# Substitutions in a minibinder against an AlpA family regulator

The target was an AlpA family transcriptional regulator from Burkholderiales.

Target sequence: MQVVHAAKPVVPRDRLLRLPDVEATTGCKKSTIYKLMKEGKFPPCVRITARMAAWPESAVLAWVQARIAGAEVQA

Starting binder sequence: GEEEEEEGDGEDDEEITRDARRAYRKLRAMGLRSVSFKRYKRRMRRVYRRARALGLPAEERENAIDNGLLDMINSFLEEDARAAAAQ

This is the structural model for those sequences.
């Protein structure tokens, strides 16, 4: 039996992640992340410069948690 | 008059200003409240200046800029998170 922290996000301190950190957090590779973004299935990035994208950690973690919650047996 | 405040740093910032405005709008939507746009841009310019002073090859300079900008933004978000927790 596992304590489930409901869908309410707990973000005491948000920060931005660069692509390598997003890959490490999600387990997805760069190409998969951009594919999911194109499909509207991944949080949009914040473009810090024309060349640099960053993702809010809270959004990435929420995406991961939603996948975990969706993968858990709803029965 | 202090004419030494000329456009040397400011005019190189047209691209910086455009990037800063786009990013700042998104960050404000995320809840960034600790910093004005003027201060955000000034800090961004400082990052570019510091990276430029390192004399690194272009690829390494871009990485230093990216890391510096990330750290800058994360420090502002940290300030906001602390202020929110203090409410």
């Amino acid at each position: 039996m596992q304590v489930v922290h409901a869908a309410k996000p707990v973000v005491p301190r948000d920060r931005l992640l660069r692509l390598p950190d997003v890959e490490a957090t999600t387990g997805c590779k760069k190409s998969t992340i951009y594919k999911l973004m194109k499909e509207g299935k991944f949080p949009p990035c914040v473009r810090i410069t024309a060349r640099m994208a960053a993702w809010p950690e809270s959004a990435v973690l929420a995406w991961v948690q939603a996948r975990i919650a969706g993968a858990e047996v709803q029965a | 008059g202090e004419e030494e405040e000329e456009e040397g740093d400011g005019e190189d910032d047209e691209e910086i200003t455009r990037d800063a405005r786009r990013a700042y709008r998104k960050l404000r939507a995320m809840g960034l409240r600790s910093v004005s746009f003027k201060r955000y841009k000034r800090r961004m310019r400082r990052v570019y200046r510091r990276a430029r002073a390192l004399g690194l090859p272009a690829e390494e300079r871009e990485n230093a800029i990216d890391n510096g900008l990330l750290d800058m933004i994360n420090s502002f978000l940290e300030e906001d998170a602390r202020a929110a927790a203090a409410q």

All structures and effects on binding described here were computed, so they are plausible estimates rather than measurements.

## Variant 1: N63H

Binder residue N63, in helix 3, formed a hydrogen bond with target R18. When N63H was introduced into the starting design, predicted binding declined. Histidine found no stable contact, perhaps because its ring could not reproduce the amide's bonding geometry. The starting design remained the running best.

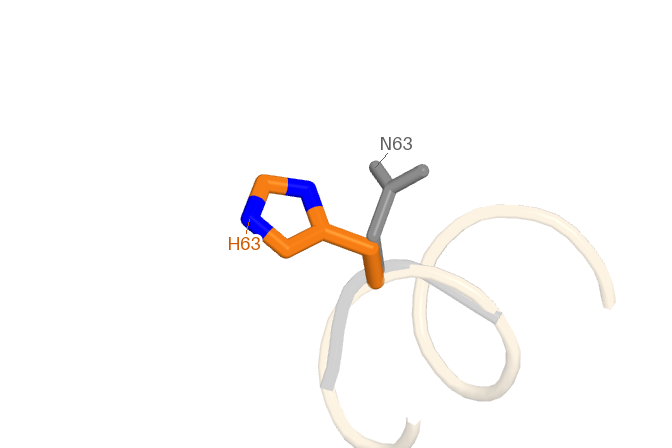
N63H, with the old binder overlaid on the new pose, the old side chain gray and the new orange; target residues, elsewhere blue, are too distant to appear. Each close-up shows one of several predicted models, with close polar atoms joined by dashes; some don't hold up in repeat predictions, and the text doesn't count them.

## Variant 2: E78W

Farther along helix 3, binder E78 formed a salt bridge with target R13. As a result of E78W, predicted affinity was neither gained nor lost. Tryptophan made no lasting contact, suggesting that the salt bridge had contributed little. The substitution was not kept.

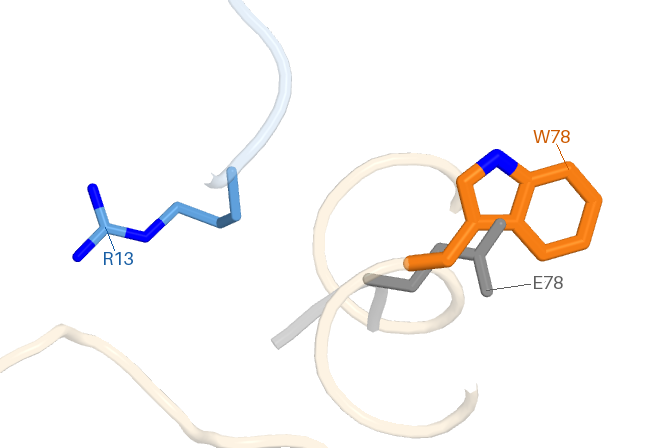
E78W, shown with target R13.

## Variant 3: E78A

Alanine next replaced the same glutamate, the partner of target R13. Modelled binding after E78A was about the same. Alanine only grazed R13, again implying that the charge pair was dispensable. The binder retained E78.

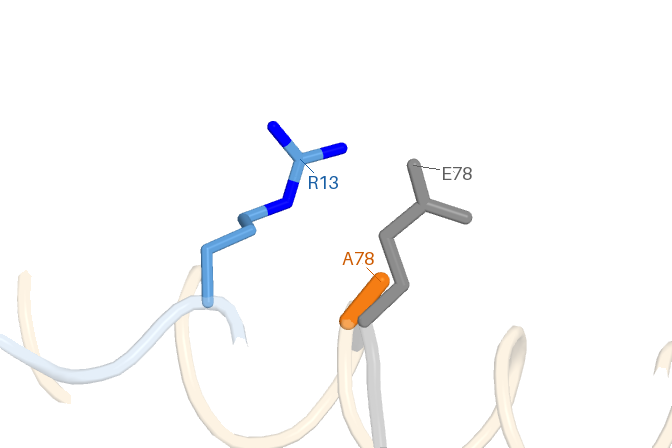
E78A, shown with target R13.

## Variant 4: L77F

Binder L77, in helix 3, rested against target R15. The change to phenylalanine left the predicted hold neither tighter nor looser. The ring kept that contact and reached target D14, while binder D66 gained a salt bridge with target R51. These additions brought no evident benefit, and L77 stayed.

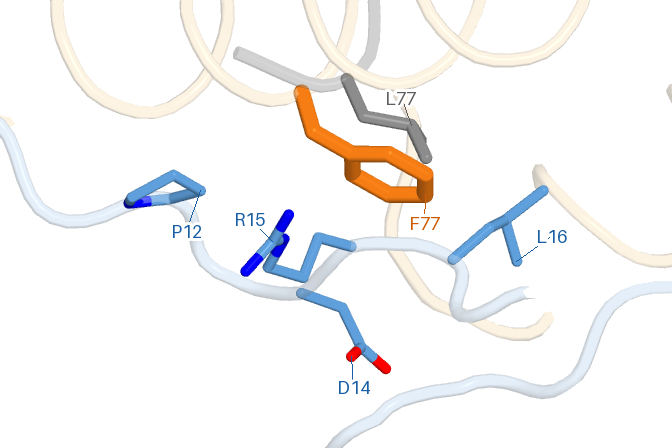
L77F, shown with target P12, D14, R15 and L16.

## Variant 5: D66Y

Binder D66, in helix 3, lay against target M52. When D66Y was introduced into the running best, predicted binding improved. Tyrosine packed against target R18, I48 and M52 and formed a hydrogen bond with the backbone of target A53. Binder I65 now met target M52, while binder L70 exchanged that residue for target I48.

The ring probably covered this largely nonpolar patch better than a short, charged aspartate could, while still offering a polar hydroxyl. This variant became the running best.

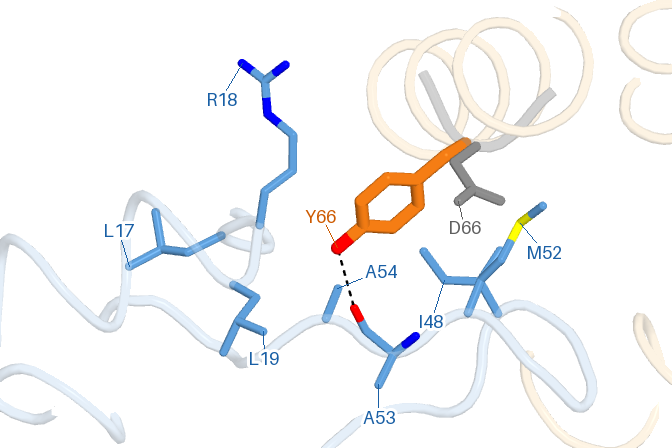
D66Y, shown with target residues including R18, I48, M52 and A53.

## Variant 6: A81Y

Near the end of helix 3, binder A81 touched target R13. As a result of A81Y, predicted affinity was gained. Tyrosine extended across the target loop at V11, P12 and R13. Binder E78 regained its salt bridge with target R13, although binder K26 lost contact with target V46.

A broad ring likely suited the nonpolar surfaces of valine and proline. The running best now carried D66Y + A81Y.

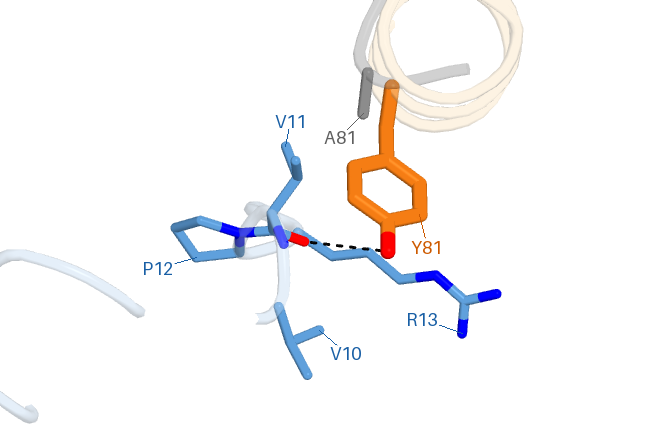
A81Y, shown with target V10, V11, P12 and R13.

## Variant 7: L77W

Tryptophan replaced binder L77, which still contacted target R15. Predicted binding after L77W was weaker. The new side chain met target P12, D14 and L16 instead of R15. Binder R22 and K26 gained contacts, but binder M30, E78 and Y81 lost theirs with target L16, R13 and P12, respectively. The bulky indole may have disturbed its neighbors, and it was not kept.

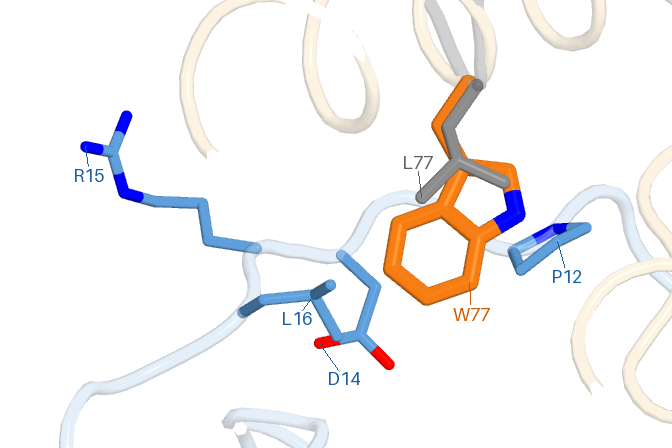
L77W, with the old binder overlaid on the new pose, beside target P12, D14, R15 and L16.

## Variant 8: M30F

In helix 1, binder M30 lay against target L16 and P56. The change to phenylalanine loosened the predicted hold. The ring retained both contacts and added target D14, but binder D19 separated from target T49. A rigid ring may have fitted less easily than flexible methionine, shifting the helix. M30 stayed.

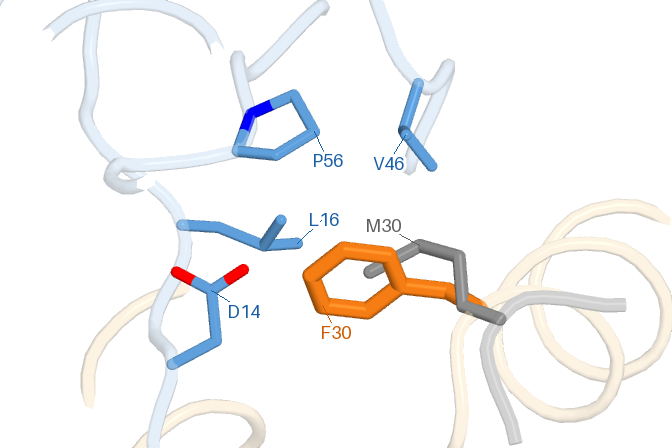
M30F, shown with target D14, L16, V46 and P56.

## Variant 9: L77Y

Binder L77, the neighbor of target R15, was next changed to tyrosine. When L77Y was introduced into the running best, computed binding declined. Tyrosine touched target D14 and L16 but left R15. Binder L27 and M30 reached target V46, and M30 lost target L16. As with tryptophan, the rearranged packing apparently failed to replace what leucine had provided, so L77 was retained.

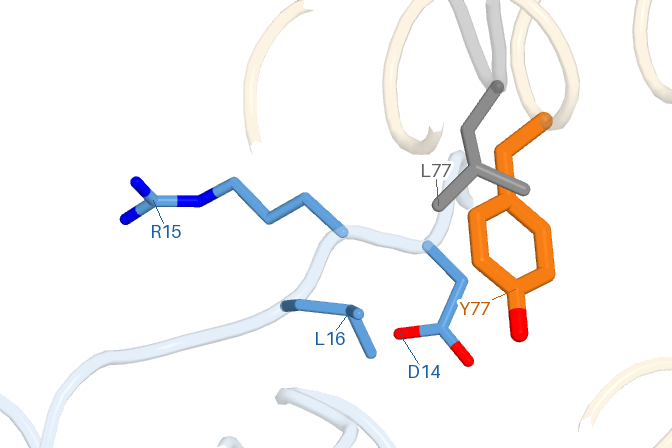
L77Y, shown with target D14, R15 and L16.

## Variant 10: L69W

Binder L69, in helix 3, contacted target I48. As a result of L69W, modelled affinity was essentially unchanged. Tryptophan touched target I48 and T49, and binder K26 and M30 gained contacts. However, binder A23 and I73 lost target I48, binder I65 lost target M52, and binder R22 approached the similarly charged target R47. Gains and losses plausibly cancelled, and L69 stayed.

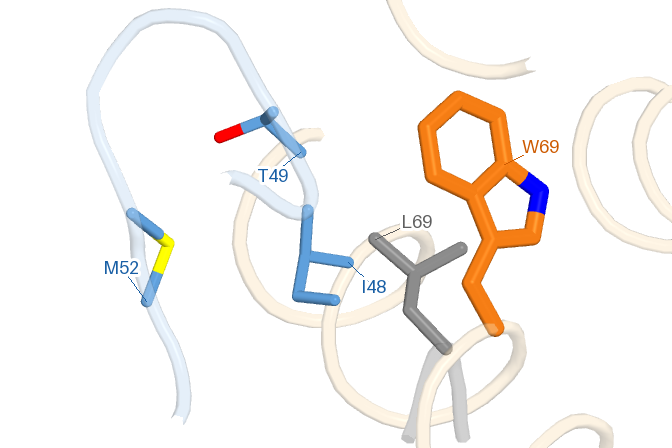
L69W, shown with target I48, T49 and M52.

## Variant 11: N74Y

Binder N74, in helix 3, touched target R15 and formed a hydrogen bond with the backbone of target L16. Predicted binding after N74Y was far weaker. Tyrosine lost that bond and only brushed R15, which also slipped away from binder L77. Renewed target contacts at binder K26 and N63 did not compensate.

The small amide probably anchored the helix to the target backbone in a way that a large ring could not. N74 was retained.

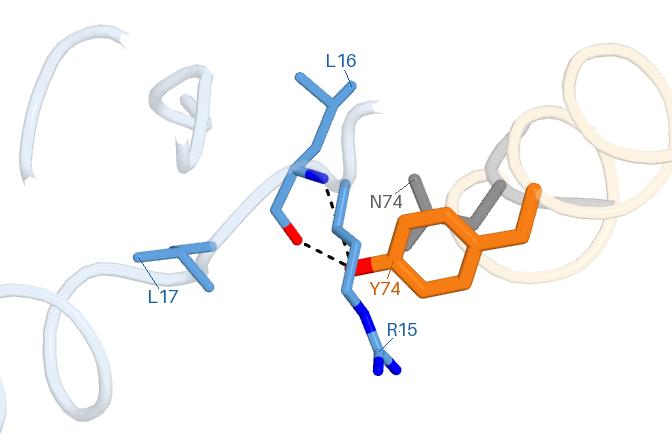
N74Y, shown with target R15, L16 and L17.

## Variant 12: D80N

Binder D80, in helix 3, had no persistent target contact. The change to asparagine tightened the predicted hold. N80 only grazed target V11, while binder K26 and M30 gained contacts with target V46 and D14, respectively.

Removing a negative charge may have helped, but the contacts do not clearly explain the improvement. The running best became D66Y + D80N + A81Y.

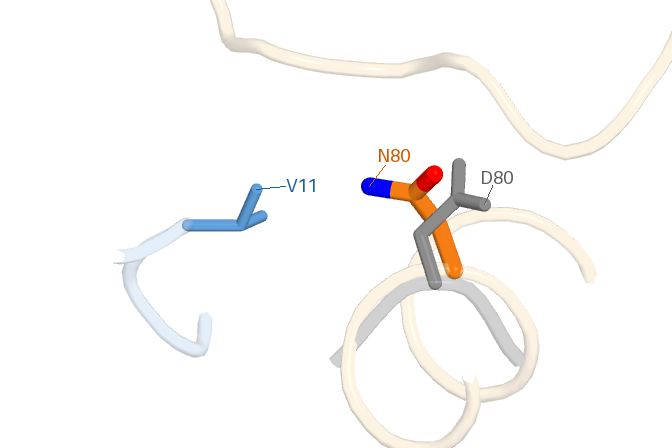
D80N, shown with target V11.

## Variant 13: L77W

With N80 in place, tryptophan again replaced binder L77 beside target R15. When L77W was introduced into this running best, predicted binding declined sharply. The indole made only glancing contact with target D14. Binder M30 lost target D14 and L16, and binder Y81 lost target P12.

L77 stayed. Every unfavorable substitution here had given up target R15, whereas the tolerated phenylalanine had kept it, suggesting that this contact mattered.

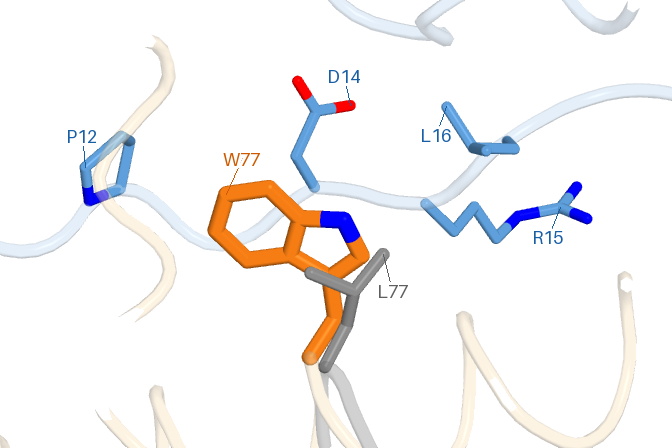
L77W, shown with target P12, D14, R15 and L16.

## Variant 14: Y81A

Binder Y81, now resting on target P12 and R13, was returned to alanine. As a result of Y81A, predicted affinity fell. Alanine scarcely reached target V11 and P12, and binder A84 lost its contact with V11. The reversal supported the inference that covering this loop was useful, and Y81 was retained.

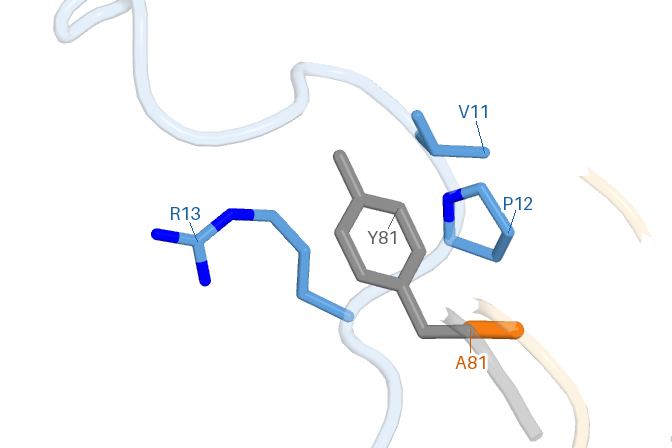
Y81A, shown with target V11, P12 and R13.

## Variant 15: R22M

Binder R22, in helix 1, lay against target R47. Computed binding after R22M was about the same. Methionine kept that contact and added target T49. Removing one of two neighboring positive charges apparently offered little, and R22 stayed.

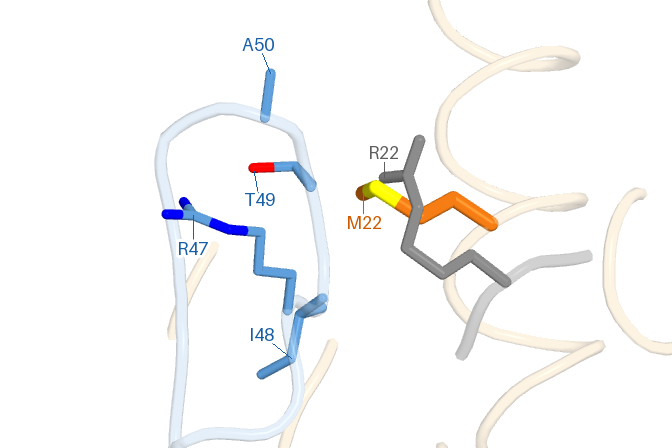
R22M, shown with target R47, I48, T49 and A50.

## Variant 16: M30G

Binder M30 now contacted target D14, L16 and P56. The change to glycine made the predicted hold neither tighter nor looser. Glycine had no stable contact, and binder K26 lost target V46. Together with M30F, this suggested that methionine's packing was dispensable, although a rigid ring there could interfere. The substitution was not kept.

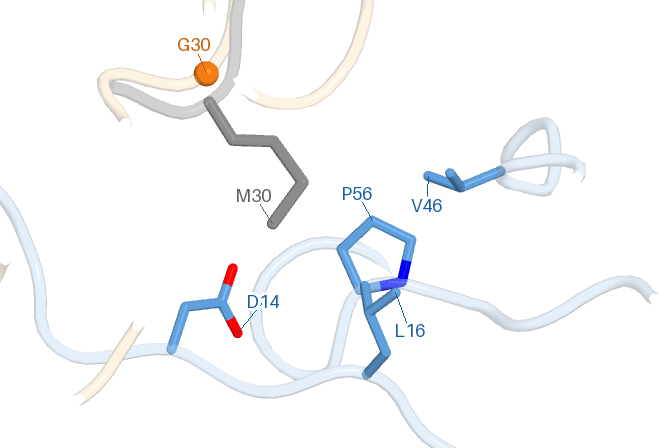
M30G, shown with target D14, L16, V46 and P56.

## The final design: D66Y + D80N + A81Y

The best design overall carried three substitutions, all in helix 3. It was predicted to bind far better than the starting design, and its interface was modelled with confidence.

Final binder sequence: GEEEEEEGDGEDDEEITRDARRAYRKLRAMGLRSVSFKRYKRRMRRVYRRARALGLPAEERENAIYNGLLDMINSFLEENYRAAAAQ

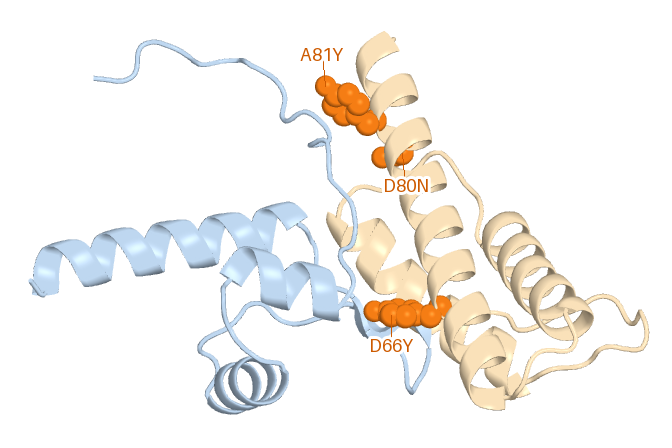
The final complex, with the target pale blue, the binder pale orange and the side chains changed by D66Y + D80N + A81Y as orange spheres.

## What this target wants from a binder

The predictions favor a helix that combines nonpolar packing with hydrogen bonds to the target backbone. Tyrosine at binder position 66 supplies both, covering target R18, I48 and M52 and bonding to A53. A small amide at binder position 74 bonds to target L16, and tyrosine at position 81 covers target P12 and R13. Binder L69, L70 and I73 provide aliphatic packing around target L16 and I48, although only L69 was varied.

The predictions also favor leucine at binder position 77 against target R15, asparagine over aspartate at position 80 and, at least in the starting design, asparagine over histidine at position 63. Binder positions 22 and 78 tolerated the substitutions tried.

The substitutions to avoid in the binder are tyrosine at 74, tryptophan or tyrosine at 77, and phenylalanine at 30. A larger side chain appears to help where it reaches uncovered target surface while leaving the existing anchors in place.